A tryptophan, set among leucines and near a tyrosine on a helical surface, is the most distinctive residue of the site considered here. The target is a bacterial DUF6362 domain-containing protein, and the site also includes charged helical residues and a loop rich in proline and arginine. The binder is a minibinder of 74 residues. All structures and outcomes are computed rather than measured, and each effect comes from comparing how predicted interfaces rank.

Target sequence: MTQWTPSLVEERLAEAAFVLKRLPEPRRQGYFSVWPEVIHSFADKVGQEPKPMRVIPSPAAISRMEETLSWTVGLDPIDGKIVWLRAYGERWKAICWTVGLQRSAAHEHWLYALCMIAFRLNGRRLNRTLSKRKVIELAGASQR

Starting binder sequence: SLERVIRRVEILIKLLEQLGDHPMIARAAANYAALLVAENSKDPENKERFLELGNEIVKSKNAEEVQAVLDKIQ

Co-folded model of the target and the binder:
């Protein structure tokens, strides 16, 4: 049984963002018109042993990324946004400007999001009346 | 199967709702489209539907546009 911590959740979110950055980007209108052959070739590279010339995510990393994308579905929109912007590598100043919060408030939302994901993955249900600070304390993430 | 395709698109819709027009959303959409086509290339009965879905998802810029594509199939 895997015990999820906010730090492990943070690591998986960062890994998922890294995988997303490494996947092919569409560049032209109609590029999927040869999808079976072209996409199958990319899927074979992604699902098979890749050539060592570039960092191509492994099949296992892609599977973990797809799972991780679902973790934020149950969060309040602002919490989900902050946790993904941070996983993507955005600076706190930019995040605060984007969501309209001061640094301490944005940081609390971020910690709360990580803690809630960890509790959900561990199968724990929390009292709905708990404040964000209490949730963070329960997860042992108050150490900053 | 079509059910698994729909479930994966629904996850993408939730991500788009959280991130708006962030560049990671465009990459996630392209990645999901590629994976949907690859996963279902063995199903000739649904091949054209999956190609259309993937092309439209890649062109989509927000959750509303992706939902519209999904609604065409349901």
């Amino acid at each position: 049984m895997t015990q999820w911590t906010p730090s492990l959740v943070e690591e998986r979110l960062a890994e998922a963002a890294f995988v997303l950055k490494r996947l092919p980007e569409p560049r032209r209108q109609g590029y999927f018109s040869v999808w079976p052959e072209v996409i199958h070739s990319f899927a074979d590279k992604v699902g098979q042993e890749p050539k060592p010339m570039r960092v191509i995510p492994s099949p296992a990393a892609i599977s973990r990324m797809e799972e991780t994308l679902s973790w934020t579905v149950g969060l309040d929109p602002i919490d989900g946004k902050i946790v993904w912007l941070r996983a993507y590598g955005e600076r706190w100043k930019a995040i605060c400007w984007t969501v309209g919060l001061q640094r301490s408030a944005a940081h609390e939302h971020w910690l709360y999001a990580l803690c809630m994901i960890a509790f959900r993955l561990n199968g724990r249900r929390l009292n709905r009346t708990l404040s964000k600070r209490k949730v963070i304390e329960l997860a042992g993430a108050s150490q900053r | 199967s079509l059910e698994r395709v729909i479930r994966r698109v629904e996850i993408l819709i939730k991500l788009l709702e959280q991130l708006g027009d962030h560049p990671m959303i465009a990459r996630a959409a392209a990645n999901y489209a590629a994976l949907l086509v690859a996963e279902n290339s063995k199903d000739p009965e649904n091949k054209e539907r999956f190609l259309e879905l993937g092309n439209e998802i890649v062109k989509s810029k927000n959750a509303e546009e992706v939902q519209a594509v999904l609604d065409k199939i349901q």

In the starting model, the binder's first helix lays Ile11 against target Leu69 and Ser70 and Leu15 against target Trp84, while its Arg8 pairs with target Glu66. The second helix runs from target Trp84 and Tyr88 past the loop around Pro26, and the third reaches target Tyr31, Phe32 and Pro36. Each candidate is made by mutating the template, meaning the best binder so far, which is initially this starting design.

The first candidate combines His22Lys, Ala34Tyr and Asn55Tyr, and it ranks lower than the template. Before mutation, His22 in a binder loop rests on target Leu85, Ala34 in the second helix meets target Ile39, and Asn55 in the third meets target Phe32. The candidate cannot be placed reliably on the target, so its contacts are unknown. Two added aromatic rings may crowd the interface, but their effects cannot be separated from that of the lysine.

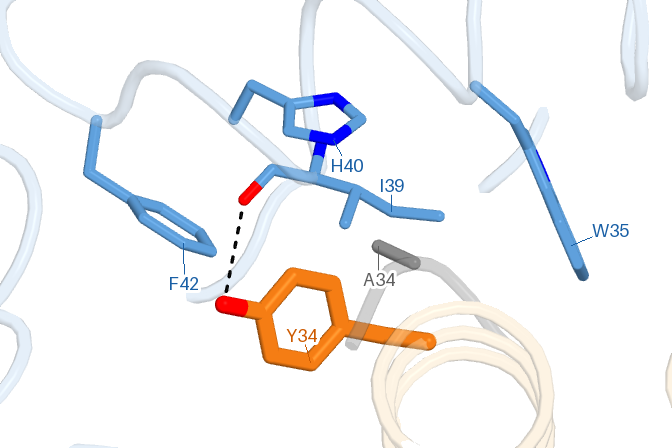
Ala34Tyr is shown near target Trp35, Ile39 and Phe42, with the old side chain gray, the new one orange and target residues blue. The close-ups each come from a single predicted structure, whose polar contacts are dashed; a bond that most other predictions lack is treated as absent in the text.

Leu15Tyr, a single mutation in the first helix, ranks far lower. Leucine offers a compact nonpolar surface to the indole ring of target Trp84, whereas tyrosine is longer, more rigid and tipped with a hydroxyl. A poor fit beside the tryptophan is a reasonable inference, although no dependable pose is available to confirm it.

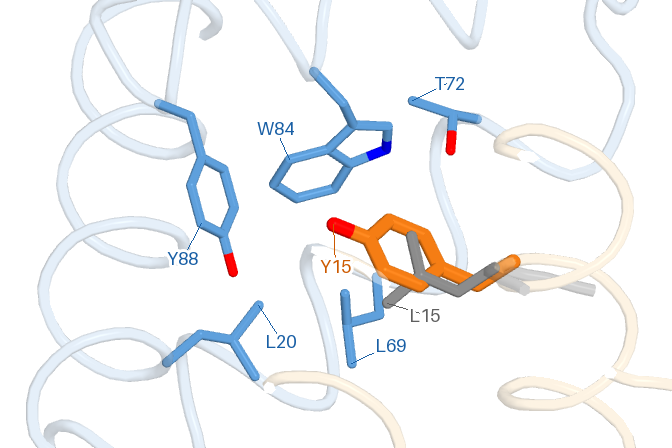
Leu15Tyr is shown with target Leu20, Leu69, Trp84 and Tyr88.

A candidate carrying Leu15Lys, Arg27Val and Lys59Tyr also ranks far lower. It puts a charge where Leu15 met target Trp84, removes the salt bridge from Arg27 in the second helix to target Glu25, and alters a third-helix position with no persistent contact. Its placement is uncertain. The result agrees with a preference for leucine at binder position 15, without isolating it.

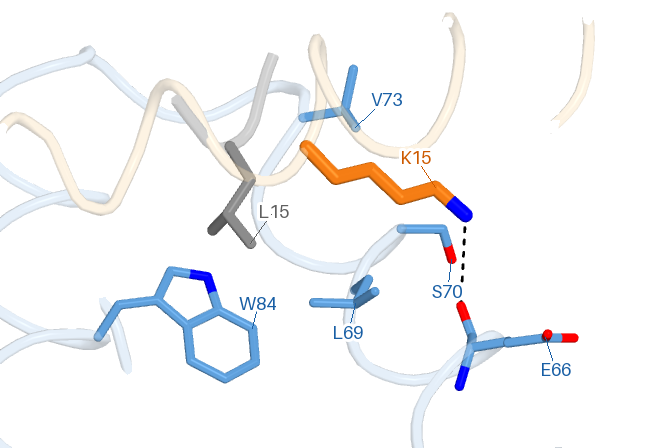
Leu15Lys is shown with target Leu69, Val73 and Trp84.

With Gly54Leu alone, the binder ranks far lower than the template. Gly54, in the third helix, only grazes target Phe32, and the leucine variant has no well-defined pose. Because glycine lacks a side chain, it may permit a close approach, to the target or within the binder, that leucine obstructs.

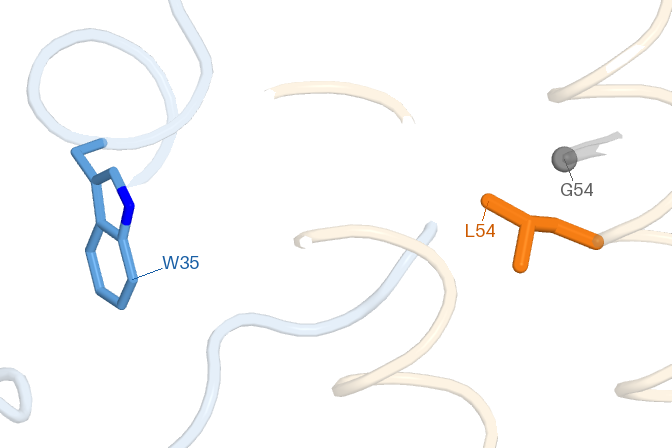
Gly54Leu is shown with target Trp35.

Asn31Ser, Val37Met and Gly54Ile together likewise rank far lower. In the template's second helix, Asn31 lies against target Leu23 and Val37 against target Ile39, but the new contacts cannot be read with confidence. Bulk at binder position 54 is again a plausible cause, though the other mutations may contribute.

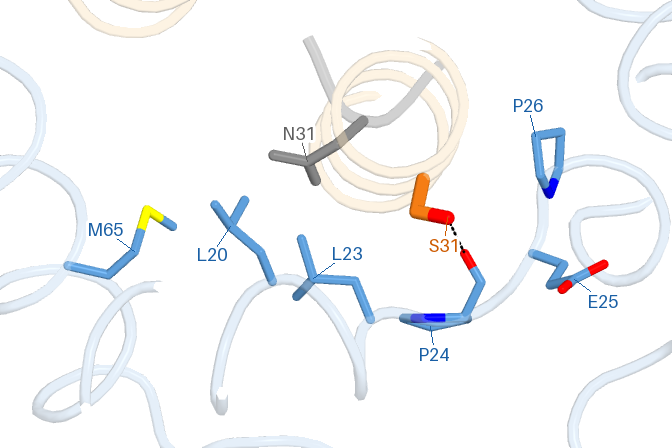
Asn31Ser is shown with target Leu23, Pro24, Glu25 and Pro26.

The next candidate, Ile11Met with Arg27Asn and Val37Met, ranks lower. Flexible methionines replace the branched side chains that met target Leu69, Ser70 and Ile39, and asparagine cannot keep the ionic pairing with target Glu25. Without a trustworthy model of this complex, the decline cannot be assigned to any one change.

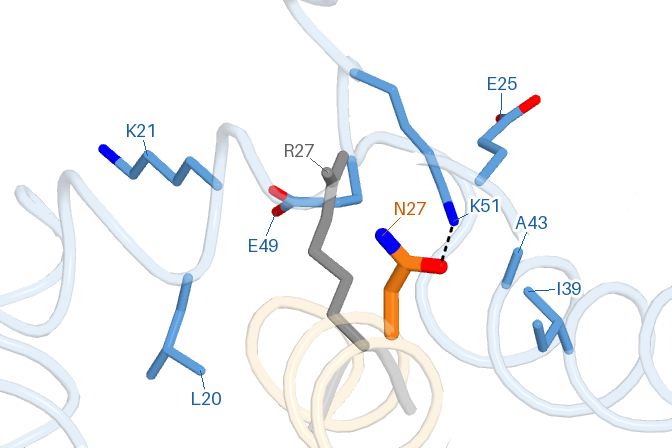
Arg27Asn is shown with target Leu20, Lys21 and Glu25.

Arg27Ala, Ala33Glu and Ala34Leu, all in the second helix, leave the ranking about level. The binder shifts on the target. Ala27 touches target Leu20 in place of the bridge to Glu25, Glu33 lies against target Pro26 and Phe32 where alanine only brushed the latter, and Leu34 exchanges target Ile39 for Trp35 and Phe42. Elsewhere, binder Arg4 pairs with target Glu66, while binder Val58 leaves target Phe32. Gains and losses may cancel, and the starting design remains the template.

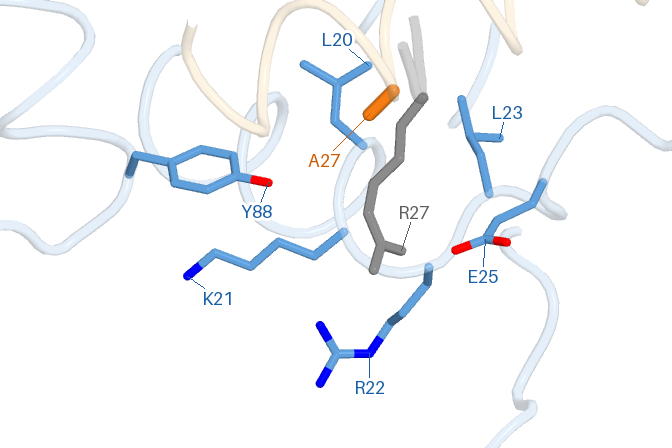
Arg27Ala is shown with target Leu20, Glu25 and Tyr88.

Pairing Arg27Met with Lys47Leu gives a candidate that ranks far lower. Methionine cannot form the bridge to target Glu25, and Lys47, in the binder's third helix, had no lasting target contact. No reliable pose emerges, and the contacts do not explain so large a fall, since the preceding candidate gave up the same bridge and held its rank.

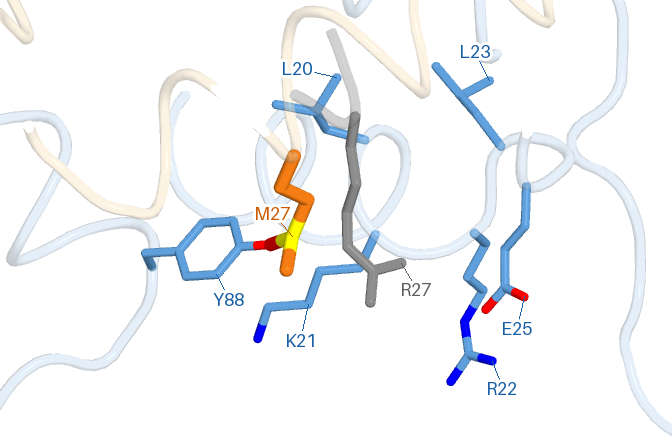
Arg27Met is shown with target Leu20, Lys21 and Glu25.

Arg8Gln, in the first helix, ranks far higher and becomes the template. Arginine formed a salt bridge with target Glu66, which the shorter, neutral glutamine scarcely reaches. Binder Arg4, one helical turn away, takes over the bridge, and binder Val58 loses contact with target Tyr31. One interpretation is that the neighbouring arginines competed for one carboxylate, and that pairing through Arg4 seats the helix better.

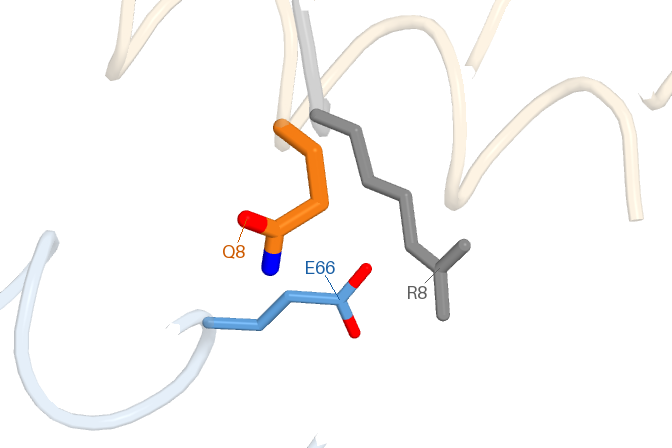
Arg8Gln is shown with target Glu66.

On this template, Glu39Ile ranks far lower. Glu39, in the binder's second helix, rests against target Pro36, whereas isoleucine finds no consistent partner. The binder moves, bringing its Leu35 onto target Leu23. The glutamate may therefore help to set the binder's orientation in a way that a branched, nonpolar residue cannot, and it is retained.

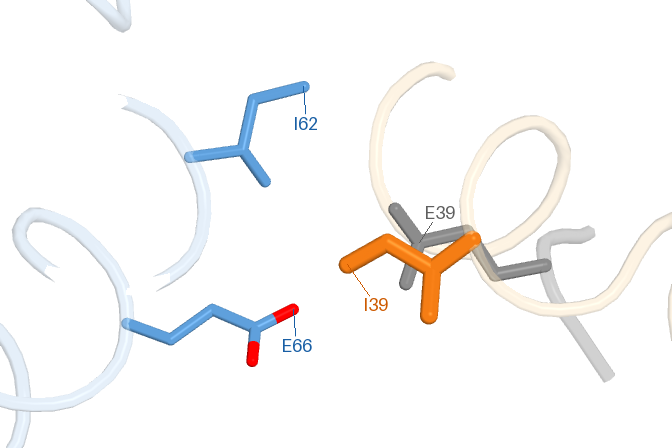
Glu39Ile is shown with target Ile62 and Glu66, with the old binder laid onto the new pose.

Leu51Phe, in the third helix, ranks about the same as the template and is not carried forward. Both side chains lie against target Phe32 in these models, and binder Tyr32 gains contact with target Leu69. An aromatic ring apparently adds little to the nonpolar surface that leucine already supplies.

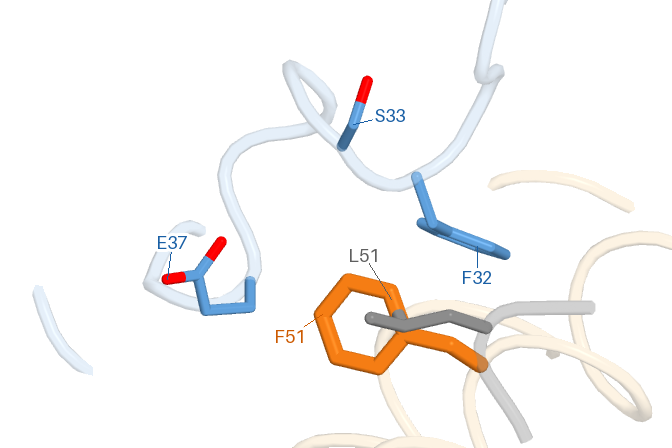
Leu51Phe is shown with target Phe32, Ser33 and Glu37.

The candidate bearing Met24Gln ranks higher and replaces the template. This position, early in the second helix, contacts target Tyr88 both before and after mutation, so the contacts alone do not account for the gain. Glutamine has a similar reach to methionine, and its amide may better suit a partly solvated position beside a tyrosine.

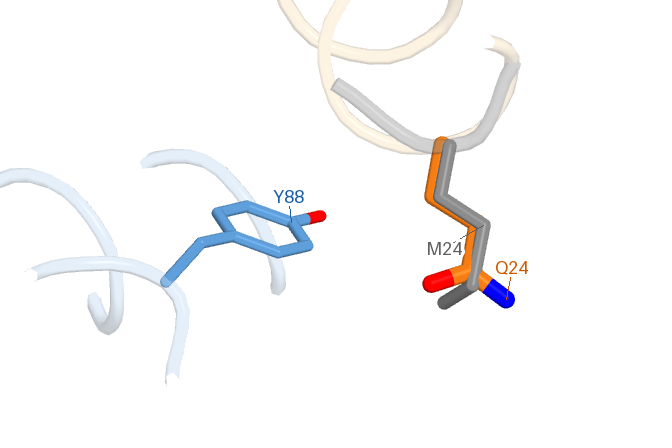
Met24Gln is shown with target Tyr88.

Gln18Met and Leu19Val, introduced together, rank higher, and both are kept. At the end of the first helix, Met18 gives up glutamine's hydrogen bond to the backbone of target Thr72 but stays against target Gly80. In the following binder loop, Val19 retains target Lys81 and Trp84 while releasing Leu85. Binder Arg27 also regains its bridge to target Glu25, and binder Tyr32 meets target Ile62. The pair may fit the target helix more closely, although neither mutation can be credited alone.

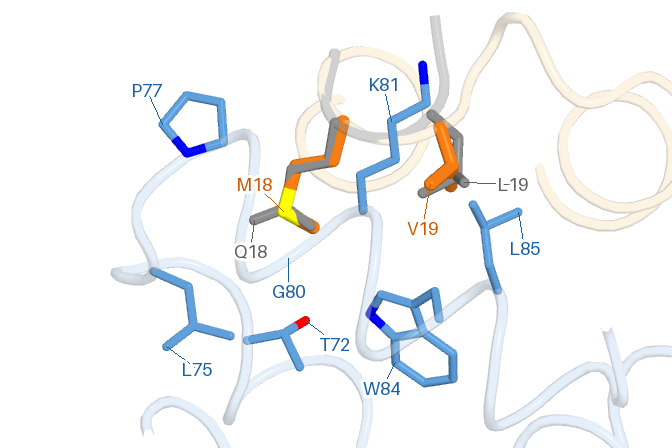
Gln18Met and Leu19Val are shown with target Thr72, Gly80, Lys81, Trp84 and Leu85.

Asn55His makes no appreciable difference to the ranking. This third-helix position moves from target Phe32 to Tyr31, while binder Asn31 gains a hydrogen bond to the backbone of target Pro24 and binder Tyr32 reaches target Leu20. Additional contacts thus need not improve a predicted interface, and the template keeps its asparagine.

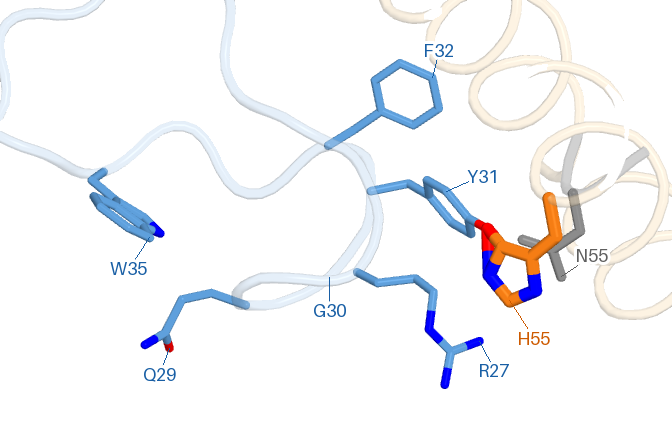
Asn55His is shown with target Gln29, Tyr31 and Phe32.

Met18Thr also ranks level with the template. Threonine preserves the contact with target Gly80 and adds one with Lys81, which suggests that the end of the first helix does not require methionine's long nonpolar chain. As the exchange brings no advantage, Met18 stays.

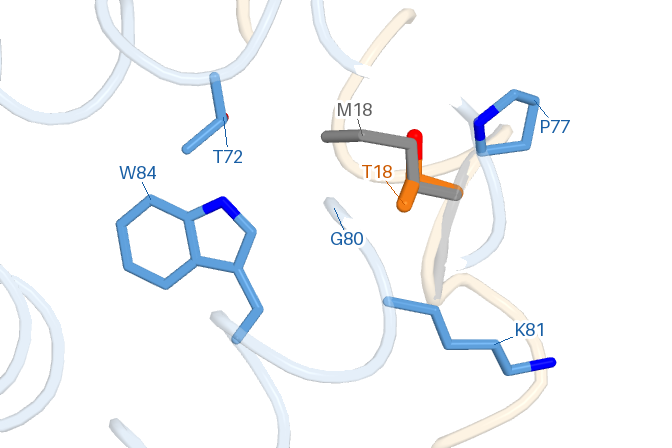
Met18Thr is shown with target Gly80, Lys81 and Trp84.

A candidate combining Ala28Asp, Ala30Ile and Ala38Phe in the second helix ranks higher, and all three are adopted. Asp28 keeps alanine's contact with target Leu20 and adds a hydrogen bond to target Tyr88, whose hydroxyl is a natural donor to a carboxylate. Phe38 lies against target Pro26 and Arg27, both good partners for an aromatic face, where alanine met target Trp35. Binder position 30 has no stable contact in either form.

Nearby, binder Ile25 gains target Trp84 and binder Ala34 gains target Pro26, while binder Val19, Arg27 and Leu51 lose target Trp84, Glu25 and Phe32, respectively. The new hydrogen bond and aromatic packing are plausible sources of the improvement, but it belongs to the three mutations as a group.

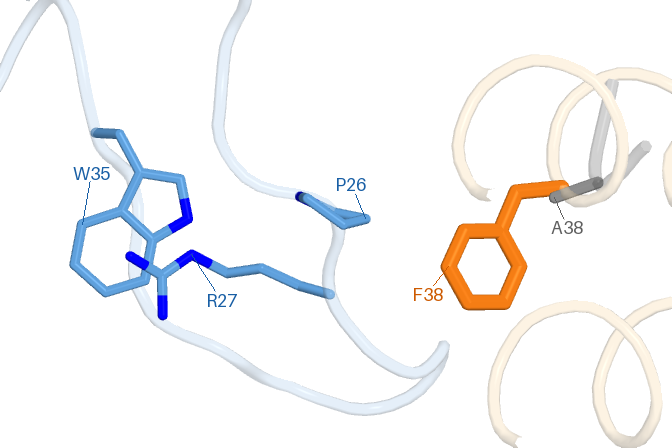
Ala38Phe is shown with target Pro26, Arg27 and Trp35.

This candidate is the best of the series and ranks far higher than the starting design, with a confidently predicted interface. It carries Arg8Gln, Gln18Met, Leu19Val, Met24Gln, Ala28Asp, Ala30Ile and Ala38Phe.

Final binder sequence: SLERVIRQVEILIKLLEMVGDHPQIARDAINYAALLVFENSKDPENKERFLELGNEIVKSKNAEEVQAVLDKIQ

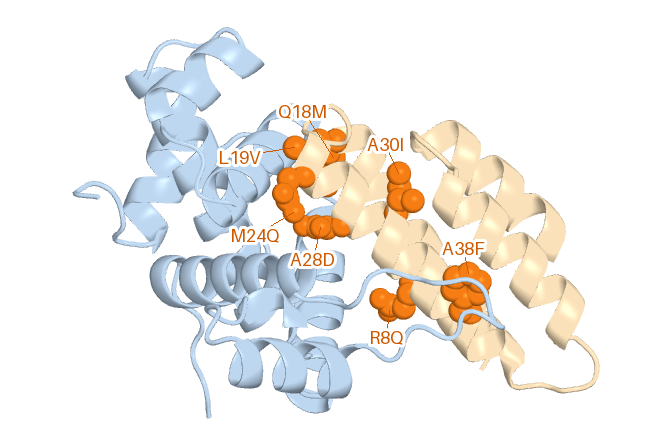
The final complex is shown with the target pale blue, the binder pale orange and the side chains that differ from the start as orange spheres.

Taken together, the predictions favor a binder that covers the target's helical surface with aliphatic side chains: Ile11 on target Leu69 and Val73, Leu15 and Ile25 on target Trp84, and Val19 on target Lys81 and Leu85. Polar residues border this patch. Target Glu66 is best served by binder Arg4 and Tyr32, with a neutral glutamine at position 8, and target Tyr88 by binder Gln24 and Asp28. In the binder loop, Asp21 and His22 pair with target Lys81 and Glu90. Target Pro26 forms a second centre of packing, met by binder Asn31, Ala34, Leu35, Val58 and the aromatic Phe38.

The models tolerate threonine at binder position 18, phenylalanine at 51 and histidine at 55, and they do not require a salt bridge to target Glu25. They disfavor tyrosine in place of binder Leu15, leucine in place of Gly54 and isoleucine in place of Glu39. Lysine at 15 and isoleucine at 54, seen only alongside other mutations, are probably also best avoided.